User: My target is a RiboL-PSP-HEPN domain-containing protein from Micrococcaceae, possibly just one domain of it.

Target sequence: MSSRVEALADRFIDLLIRDSGVDSTQLGKNLLQEYGDSFHQSWLARNRVFKNGFGIQAASMPAWQDMELVIEVRNAIVHGDGGLTSRQAKDPASLITMRKRMAKLLRSDVQGRLVRLNDEAGVLSAEIAIRYATSLDEVVCAVRPAFVE

Starting minibinder, 94 residues: SRSRRYAFSFLRFIFKIILAVIHPPSGTAEGRIRALDEFDEEAKGRSPKIQAYFEEFKERAKEFLRRNPNPTKLELVNFQLDLAFELFDRMYNQ

Computed backbone of the complex, before any changes:
Amino acid sequence: MSSRVEALADRFIDLLIRDSGVDSTQLGKNLLQEYGDSFHQSWLARNRVFKNGFGIQAASMPAWQDMELVIEVRNAIVHGDGGLTSRQAKDPASLITMRKRMAKLLRSDVQGRLVRLNDEAGVLSAEIAIRYATSLDEVVCAVRPAFVE
Amino acid sequence: SRSRRYAFSFLRFIFKIILAVIHPPSGTAEGRIRALDEFDEEAKGRSPKIQAYFEEFKERAKEFLRRNPNPTKLELVNFQLDLAFELFDRMYNQ
Repeated sequence: MSSRVEALADRFIDLLIRDSGVDSTQLGKNLLQEYGDSFHQSWLARNRVFKNGFGIQAASMPAWQDMELVIEVRNAIVHGDGGLTSRQAKDPASLITMRKRMAKLLRSDVQGRLVRLNDEAGVLSAEIAIRYATSLDEVVCAVRPAFVE
Repeated sequence: SRSRRYAFSFLRFIFKIILAVIHPPSGTAEGRIRALDEFDEEAKGRSPKIQAYFEEFKERAKEFLRRNPNPTKLELVNFQLDLAFELFDRMYNQ
């Protein structure tokens, strides 16, 4: 699910680049050829391209904050054997905040540093991702009305 | 390009359908199939390209439900999302 949302964001960036016409100049083609892959390196990079390249405040959307939790939880499961990394749990305030977000958004818990997922967490994560994708489309269309069908 | 704009419009429409099919009034395969068919009228207001891709989404979702009449919600949402993104990618790259 997370990789599909990444691909969707990358498709939005591609469309914005083409709509801008930057890829139709020789300088623009050279820059995209040299640096274009860096736009796909991380969520920080994607959100930076949206903001600095096109004036789209993707990281300010409430739906992004919910999606960020889904990404963090997936990272804990895939890379941390169910446990939060030291970055995710760097202080007691961060753990308290994470436990509140887990309960609110995924009906799930954090015990110590271990993620304890509710049976519905997978479906709730998919719904958060759908809301994020919908919100991203709305914000892109608000900045670029020509994208509206 | 227009094809790429249609792809995003298609995906937004399909996301509404995915959510409705996960939570039908009944929890049966028949109820979920009926939920898919209830979008036929909304689809008529869309471009012919979106209508054609909606019909493919609907038929392949119905086939999944016939073969797997009692899927978990997670199995069903994952199938529908994978299908939606497959169709989005096809439309986007036209």

What is the site like?

Expert: All structures and outcomes here are computed predictions, and none comes from a binding measurement. The site is mostly helical. Target Leu8, Phe12, Leu15 and Ile130 offer a hydrophobic surface, alongside charged residues such as Arg4, Arg11, Asp19 and Asp137. The binder meets it mainly with helices 1 and 4.

User: Is F8L+I50V a predicted improvement over the starting design?

Expert: No, it's on par, so the starting design stays. In helix 1, binder Phe8 lies against target Leu8, Arg11, Phe12 and Leu15. The smaller leucine keeps only Phe12 and Leu15, which apparently suffices here. Position 50, in helix 3, just grazes target Glu149 with either side chain.

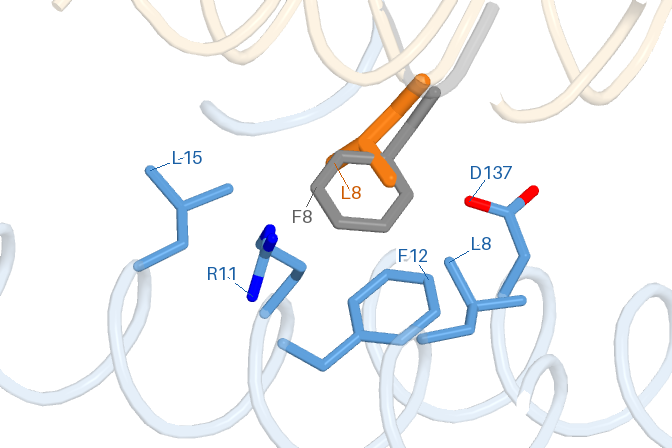
F8L beside target Leu8, Arg11, Phe12 and Leu15, with the old side chain gray, the new one orange and target residues blue. Here and below, any dashes link polar atoms that lie close in one sampled model; the text goes by what most predictions agree on, which may be fewer bonds.

User: True or false: the predictions favor F8Y+F15N over the starting design.

Expert: False; they strongly disfavor it, and it is dropped. Binder Phe15, also in helix 1, normally covers target Ile130 and Ala133. This candidate cannot be placed reliably, so its contacts are unknown. A small polar asparagine plausibly suits that greasy patch poorly, but the hydroxyl added at position 8 may also contribute.

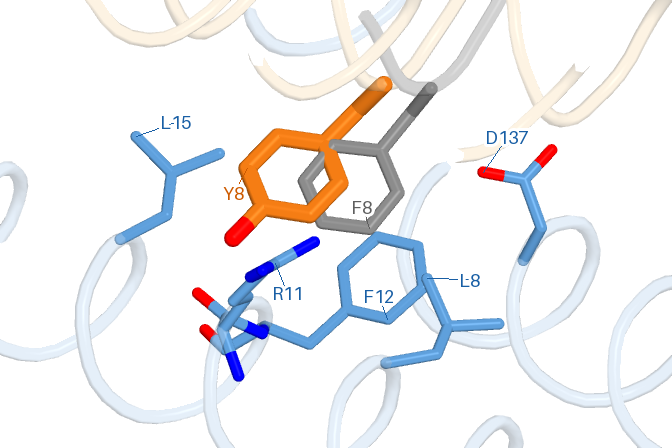
F8Y with target Leu8, Arg11, Phe12 and Leu15.

User: Is L74K+Y92W expected to bind the target worse?

Expert: No, better, and it becomes the best design so far. Both changes are in helix 4. Binder Tyr92 hydrogen-bonds to target Asp14 and the Arg11 backbone. Tryptophan gives up those bonds, stays against Arg11 and reaches Leu15, so its broader ring may be worth more here. Binder Leu74 rests on target Gly122 and Val123, while lysine only brushes Val123.

Elsewhere, binder Ile22, Lys73 and Phe85 gain contact with target Glu127, Val123 and Leu8, respectively, and binder Val77 leaves target Ala126. Neither change can take sole credit.

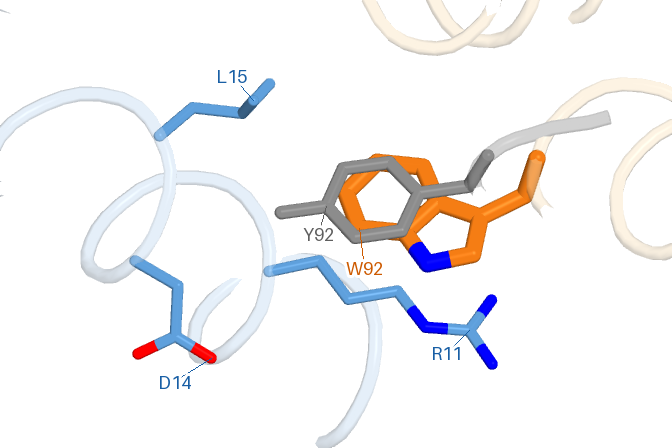
Y92W with target Arg11, Asp14 and Leu15.

User: Is F8Y+I50M+L81I a predicted improvement over the best design so far?

Expert: No, it's a step backward and is not kept. Tyr8 retains the phenylalanine's contacts and adds hydrogen bonds to the backbone of target Leu8 and Phe12. Met50 still only skims target Glu149, and Ile81 in helix 4 meets target Met1 and Ile130 as leucine does. Binder Ile22 loses target Glu127, but the contacts don't clearly explain the decline.

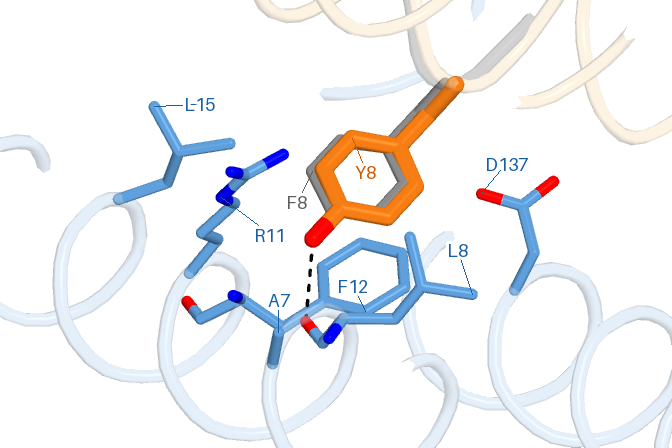
F8Y among target Ala7, Leu8, Arg11, Phe12 and Leu15.

User: True or false: R12K+F15V+F88L is expected to favor binding.

Expert: False; it is expected to disfavor binding heavily, and is discarded. Binder Arg12 in helix 1 forms a salt bridge with target Asp137, Phe15 covers target Ile130 and Ala133, and Phe88 in helix 4 sits against target Leu8 and Arg11. No dependable arrangement emerges for the candidate. Shrinking all these side chains together may leave too little to hold the helices on the site.

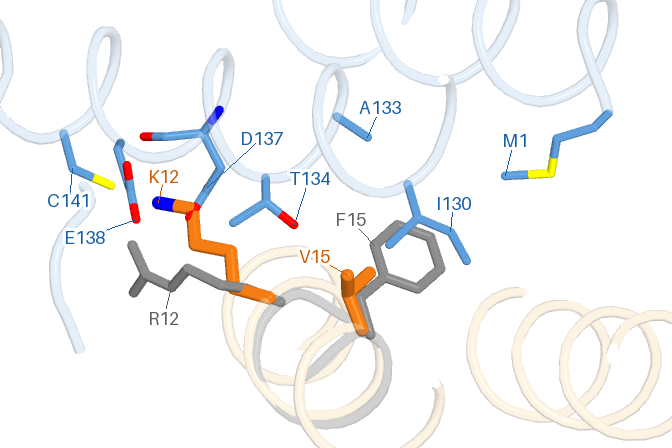
R12K and F15V, laid onto the earlier design's pose, with target Ile130, Ala133 and Asp137.

User: Is R46E+K74R+D89F predicted to bind worse?

Expert: Yes, far worse, so none of it carries forward. Binder Asp89 in helix 4 pairs with target Arg11; phenylalanine trades that salt bridge for contact with target Ala7 and Leu8. Arg74 loses the lysine's faint touch on target Val123, and loop position 46 has no lasting contact either way.

The binder also shifts, its Arg4 moving from target Leu15 to Phe12, Asp137 and the Phe147 backbone. The lost charge pair may help keep the binder in register.

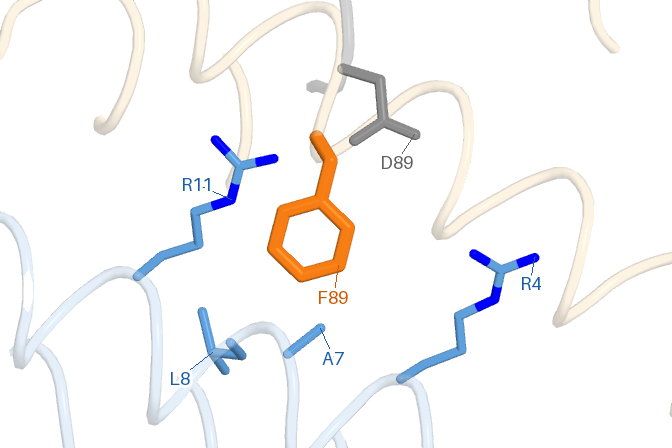
D89F with target Arg4, Ala7, Leu8 and Arg11.

User: Does R5H+F8W+I50Y improve predicted binding?

Expert: No, it's a large step backward and is set aside. Binder Arg5 in helix 1 leans on target Phe147 and hydrogen-bonds to the Ala146 backbone, Phe8 nestles by target Phe12, and Ile50 is peripheral. The candidate's placement is too uncertain to read. Histidine may lack arginine's reach, and tryptophan may crowd position 8.

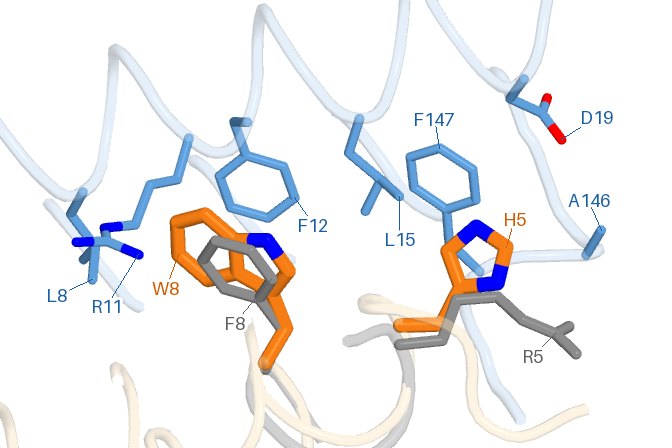
F8W and R5H with target Phe12, Leu15, Asp19, Ala146 and Phe147.

User: True or false: relative to the best design so far, Y6E+S9A+L36V favors modelled binding.

Expert: True, and these changes join L74K+Y92W in the best design so far. In helix 1, Glu6 largely gives up the tyrosine's contact with target Glu149, while Ala9 settles against that residue, which serine scarcely reaches in the preceding design. Position 36, in helix 2, stays off the interface.

Binder Phe15, Ile18 and Ile22 gain target Leu8, Ile130 and Val123, respectively, though Arg5 loses its bond to target Ala146. Alanine favors helices and may help seat this one, but its effect isn't isolated.

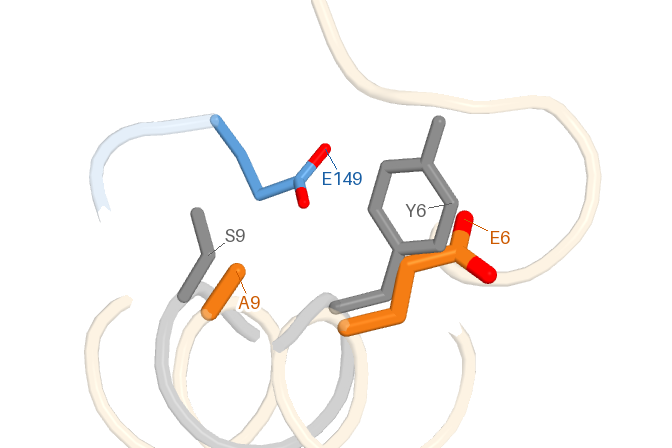
Y6E and S9A with target Glu149.

User: Is R4E+I17V going to bind worse, according to the predictions?

Expert: Yes, much worse, and it is dropped. Binder Arg4 in helix 1 touches target Leu15 and sits near the like-charged target Arg18. Glutamate makes a salt bridge with Arg18 but leaves Leu15. Position 17, in the same helix, has no steady partner on the target before or after. Binder Phe15, Ile18 and Ile22 lose target Leu8, Ile130 and Glu127, respectively, suggesting that looser packing outweighs the new attraction.

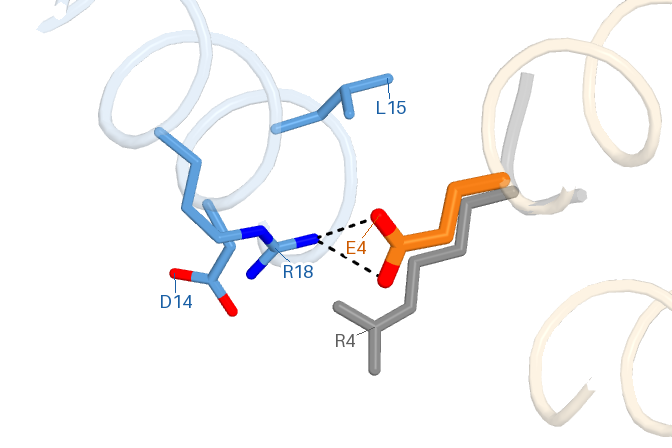
R4E with target Asp14, Leu15 and Arg18.

User: Is R4E+E38S a computed improvement?

Expert: No, it's a step backward and is not adopted. Here Glu4 both keeps target Leu15 and pairs with Arg18, while position 38 in helix 2 remains away from the interface. Yet binder Phe15, Ile18 and Leu19 lose target Leu8, Ile130 and Arg131, respectively. The cost may again lie farther along helix 1.

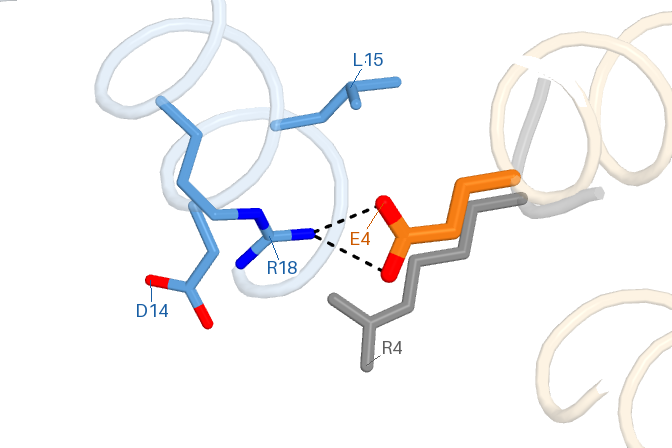
R4E beside target Asp14, Leu15 and Arg18.

User: True or false: H23K+D82W is predicted to favor binding.

Expert: False; predicted binding falls sharply, so the best design so far stands. Binder His23, in a loop, hydrogen-bonds to target Glu127, and Asp82 in helix 4 forms a salt bridge with target Arg4. The candidate sits differently, with Lys23 paired to target Glu120 but close to the positive Arg107, and Trp82 finding no stable partner. The original polar pairs probably help orient the binder.

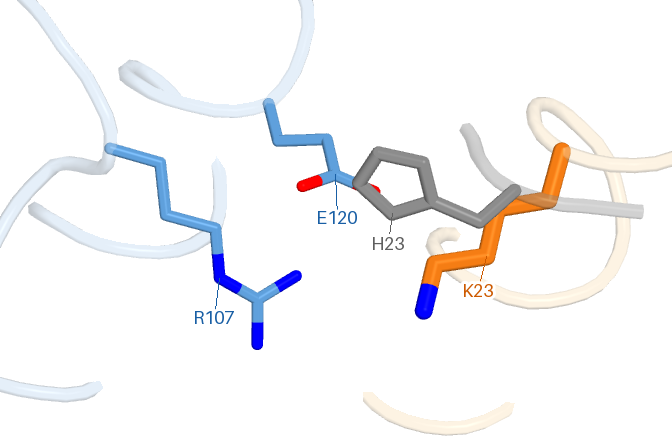
H23K with target Arg107 and Glu120, the old binder laid onto the candidate's pose.

User: Is F8L+I17V+G45Q expected to bind worse?

Expert: Yes, far worse, and it is discarded. Leucine at position 8 again keeps target Phe12 and Leu15 while giving up Leu8 and Arg11. Binder Phe15 and Phe85 also lose target Leu8. Neither position 17 nor position 45, in helix 2, engages the target in either design. Since F8L is tolerated alongside I50V, the other changes or the newer background may matter. I17V appears in both this setback and R4E+I17V, though never alone.

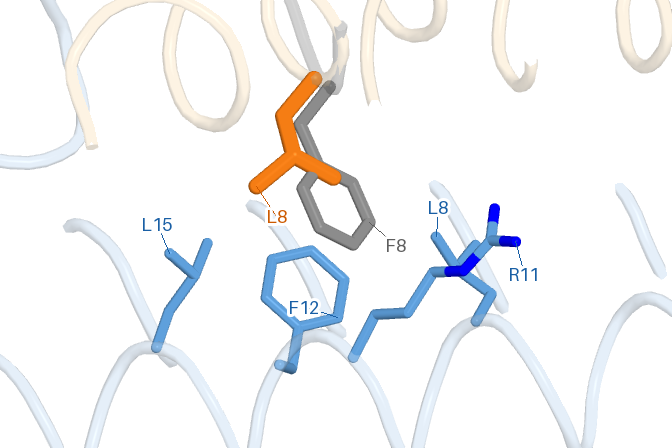
F8L with target Leu8, Arg11, Phe12 and Leu15.

User: Is G27P+E38S+E63A a predicted improvement?

Expert: No, it's a step backward and is left behind. These positions, in a loop, helix 2 and helix 3, make no persistent target contact before or after. Binder Arg5 regains its bond to the target Ala146 backbone, but Phe15, Ile18 and Leu19 part from target Leu8, Ile130 and Arg131. The effect is presumably indirect, through the binder's own shape or stability.

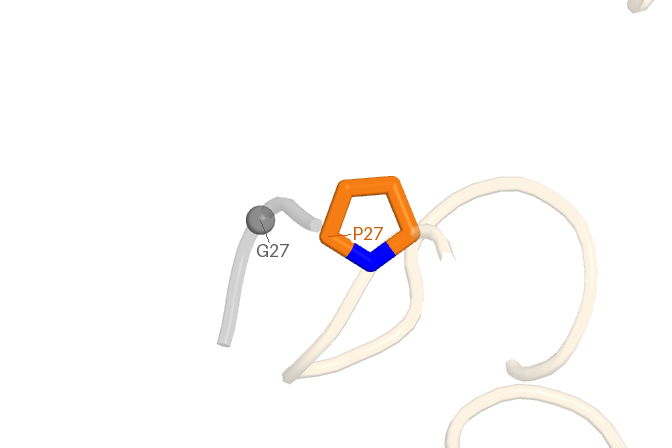
G27P, with the old binder laid onto the candidate's pose and no target residue near enough to draw.

User: True or false: V36L+W92Y favors computed binding.

Expert: False; it greatly weakens computed binding, so Val36 and Trp92 stay. Both changes restore starting residues. Tyr92 recovers its hydrogen bonds to target Asp14 and the Arg11 backbone but loses Leu15, while Leu36 stays clear of the target. Helix 1 also loses contacts with target Leu8, Ile130 and Arg131. This fits a preference for the larger ring, although position 36 could contribute indirectly.

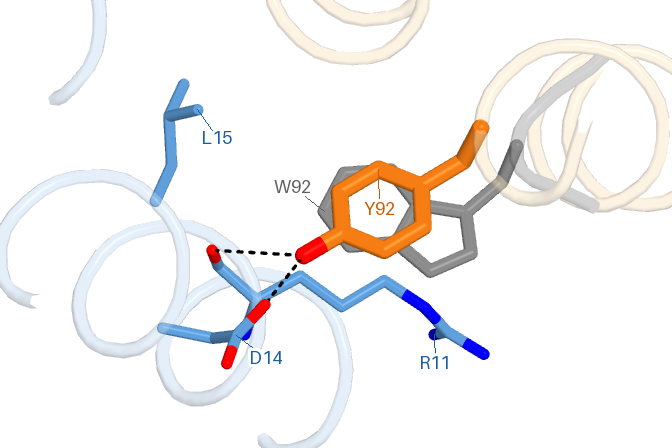
W92Y with target Arg11, Asp14 and Leu15.

User: Is R4E+R46K predicted to bind worse?

Expert: No, about equally, and the best design so far is unchanged. Glu4 keeps target Leu15 and replaces the like-charge approach to Arg18 with a salt bridge. Loop position 46 remains out of contact. That bridge forms in every R4E candidate without bringing an improvement, perhaps because water competes for these charges. The differing outcomes suggest that I17V and E38S contribute to the earlier losses.

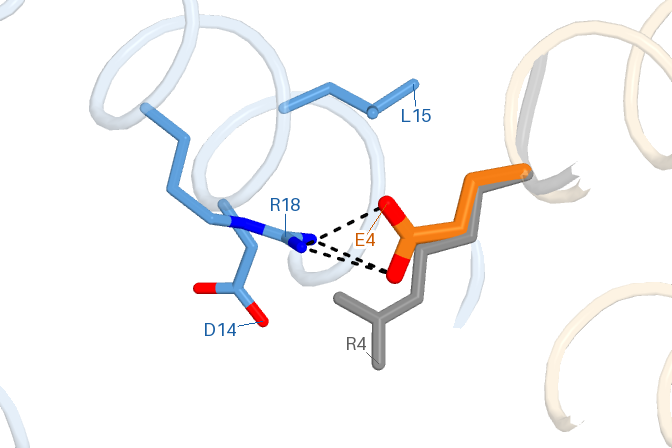
R4E near target Asp14, Leu15 and Arg18.

User: Is R5K+F85Q an improvement in the predictions?

Expert: No, it's a long step backward and is not kept. Binder Arg5 pairs with target Asp19 and lies against Phe147; lysine holds neither, despite sharing its charge. Phe85 in helix 4 covers target Met1, Arg4 and Leu8, whereas polar glutamine only grazes the latter two. Binder Ile18, Ile22 and Phe88 also lose target Ile130, Val123 and Leu8, respectively. Either change could account for the loss.

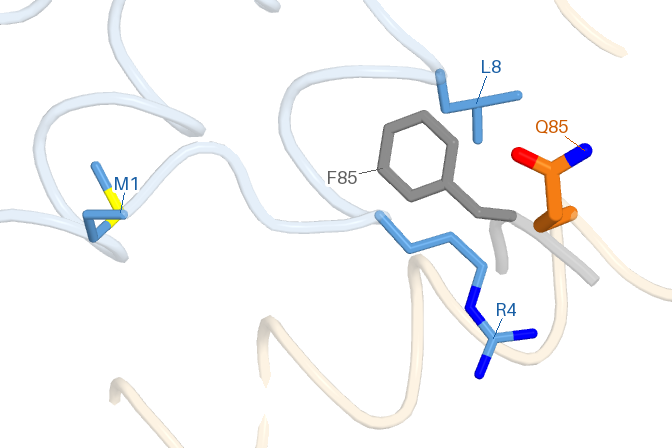
F85Q with target Met1, Arg4 and Leu8.

User: Which design comes out best overall?

Expert: The one carrying Y6E+S9A+L36V+L74K+Y92W. It is predicted to bind far better than the start, with a confidently modelled interface.

Its sequence: SRSRREAFAFLRFIFKIILAVIHPPSGTAEGRIRAVDEFDEEAKGRSPKIQAYFEEFKERAKEFLRRNPNPTKKELVNFQLDLAFELFDRMWNQ

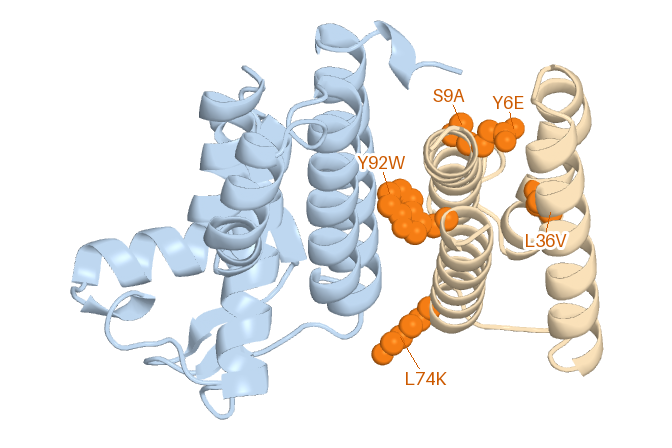
The whole final complex, with the target pale blue, the binder pale orange and side chains that differ from the start as orange spheres.

User: What does this target want from a binder?

Expert: The predictions favor a broad hydrophobic face on helices 1 and 4. Binder Phe8, Phe15, Phe85 and Phe88 gather around target Leu8, helped by Leu11, and Trp92 spans target Arg11 and Leu15. Aliphatic Ile18, Leu19 and Leu81 cover target Ile130, Ile22 meets target Val123, and a small Ala9 fits against target Glu149.

Around that face, the favored design has complementary polar residues: binder Arg5 and Arg12 for target Asp19 and Asp137, binder Asp82 and Asp89 for target Arg4 and Arg11, and binder His23 for target Glu127.

The predictions disfavor candidates that put smaller or polar residues at binder positions 15, 85 or 88, enlarge Phe8, or trade the aspartates for aromatics. An added hydrogen bond or salt bridge is no guarantee of a gain, and positions outside the interface, such as 17 and 38, deserve caution. Because every candidate combines changes, these preferences for single positions remain inferences.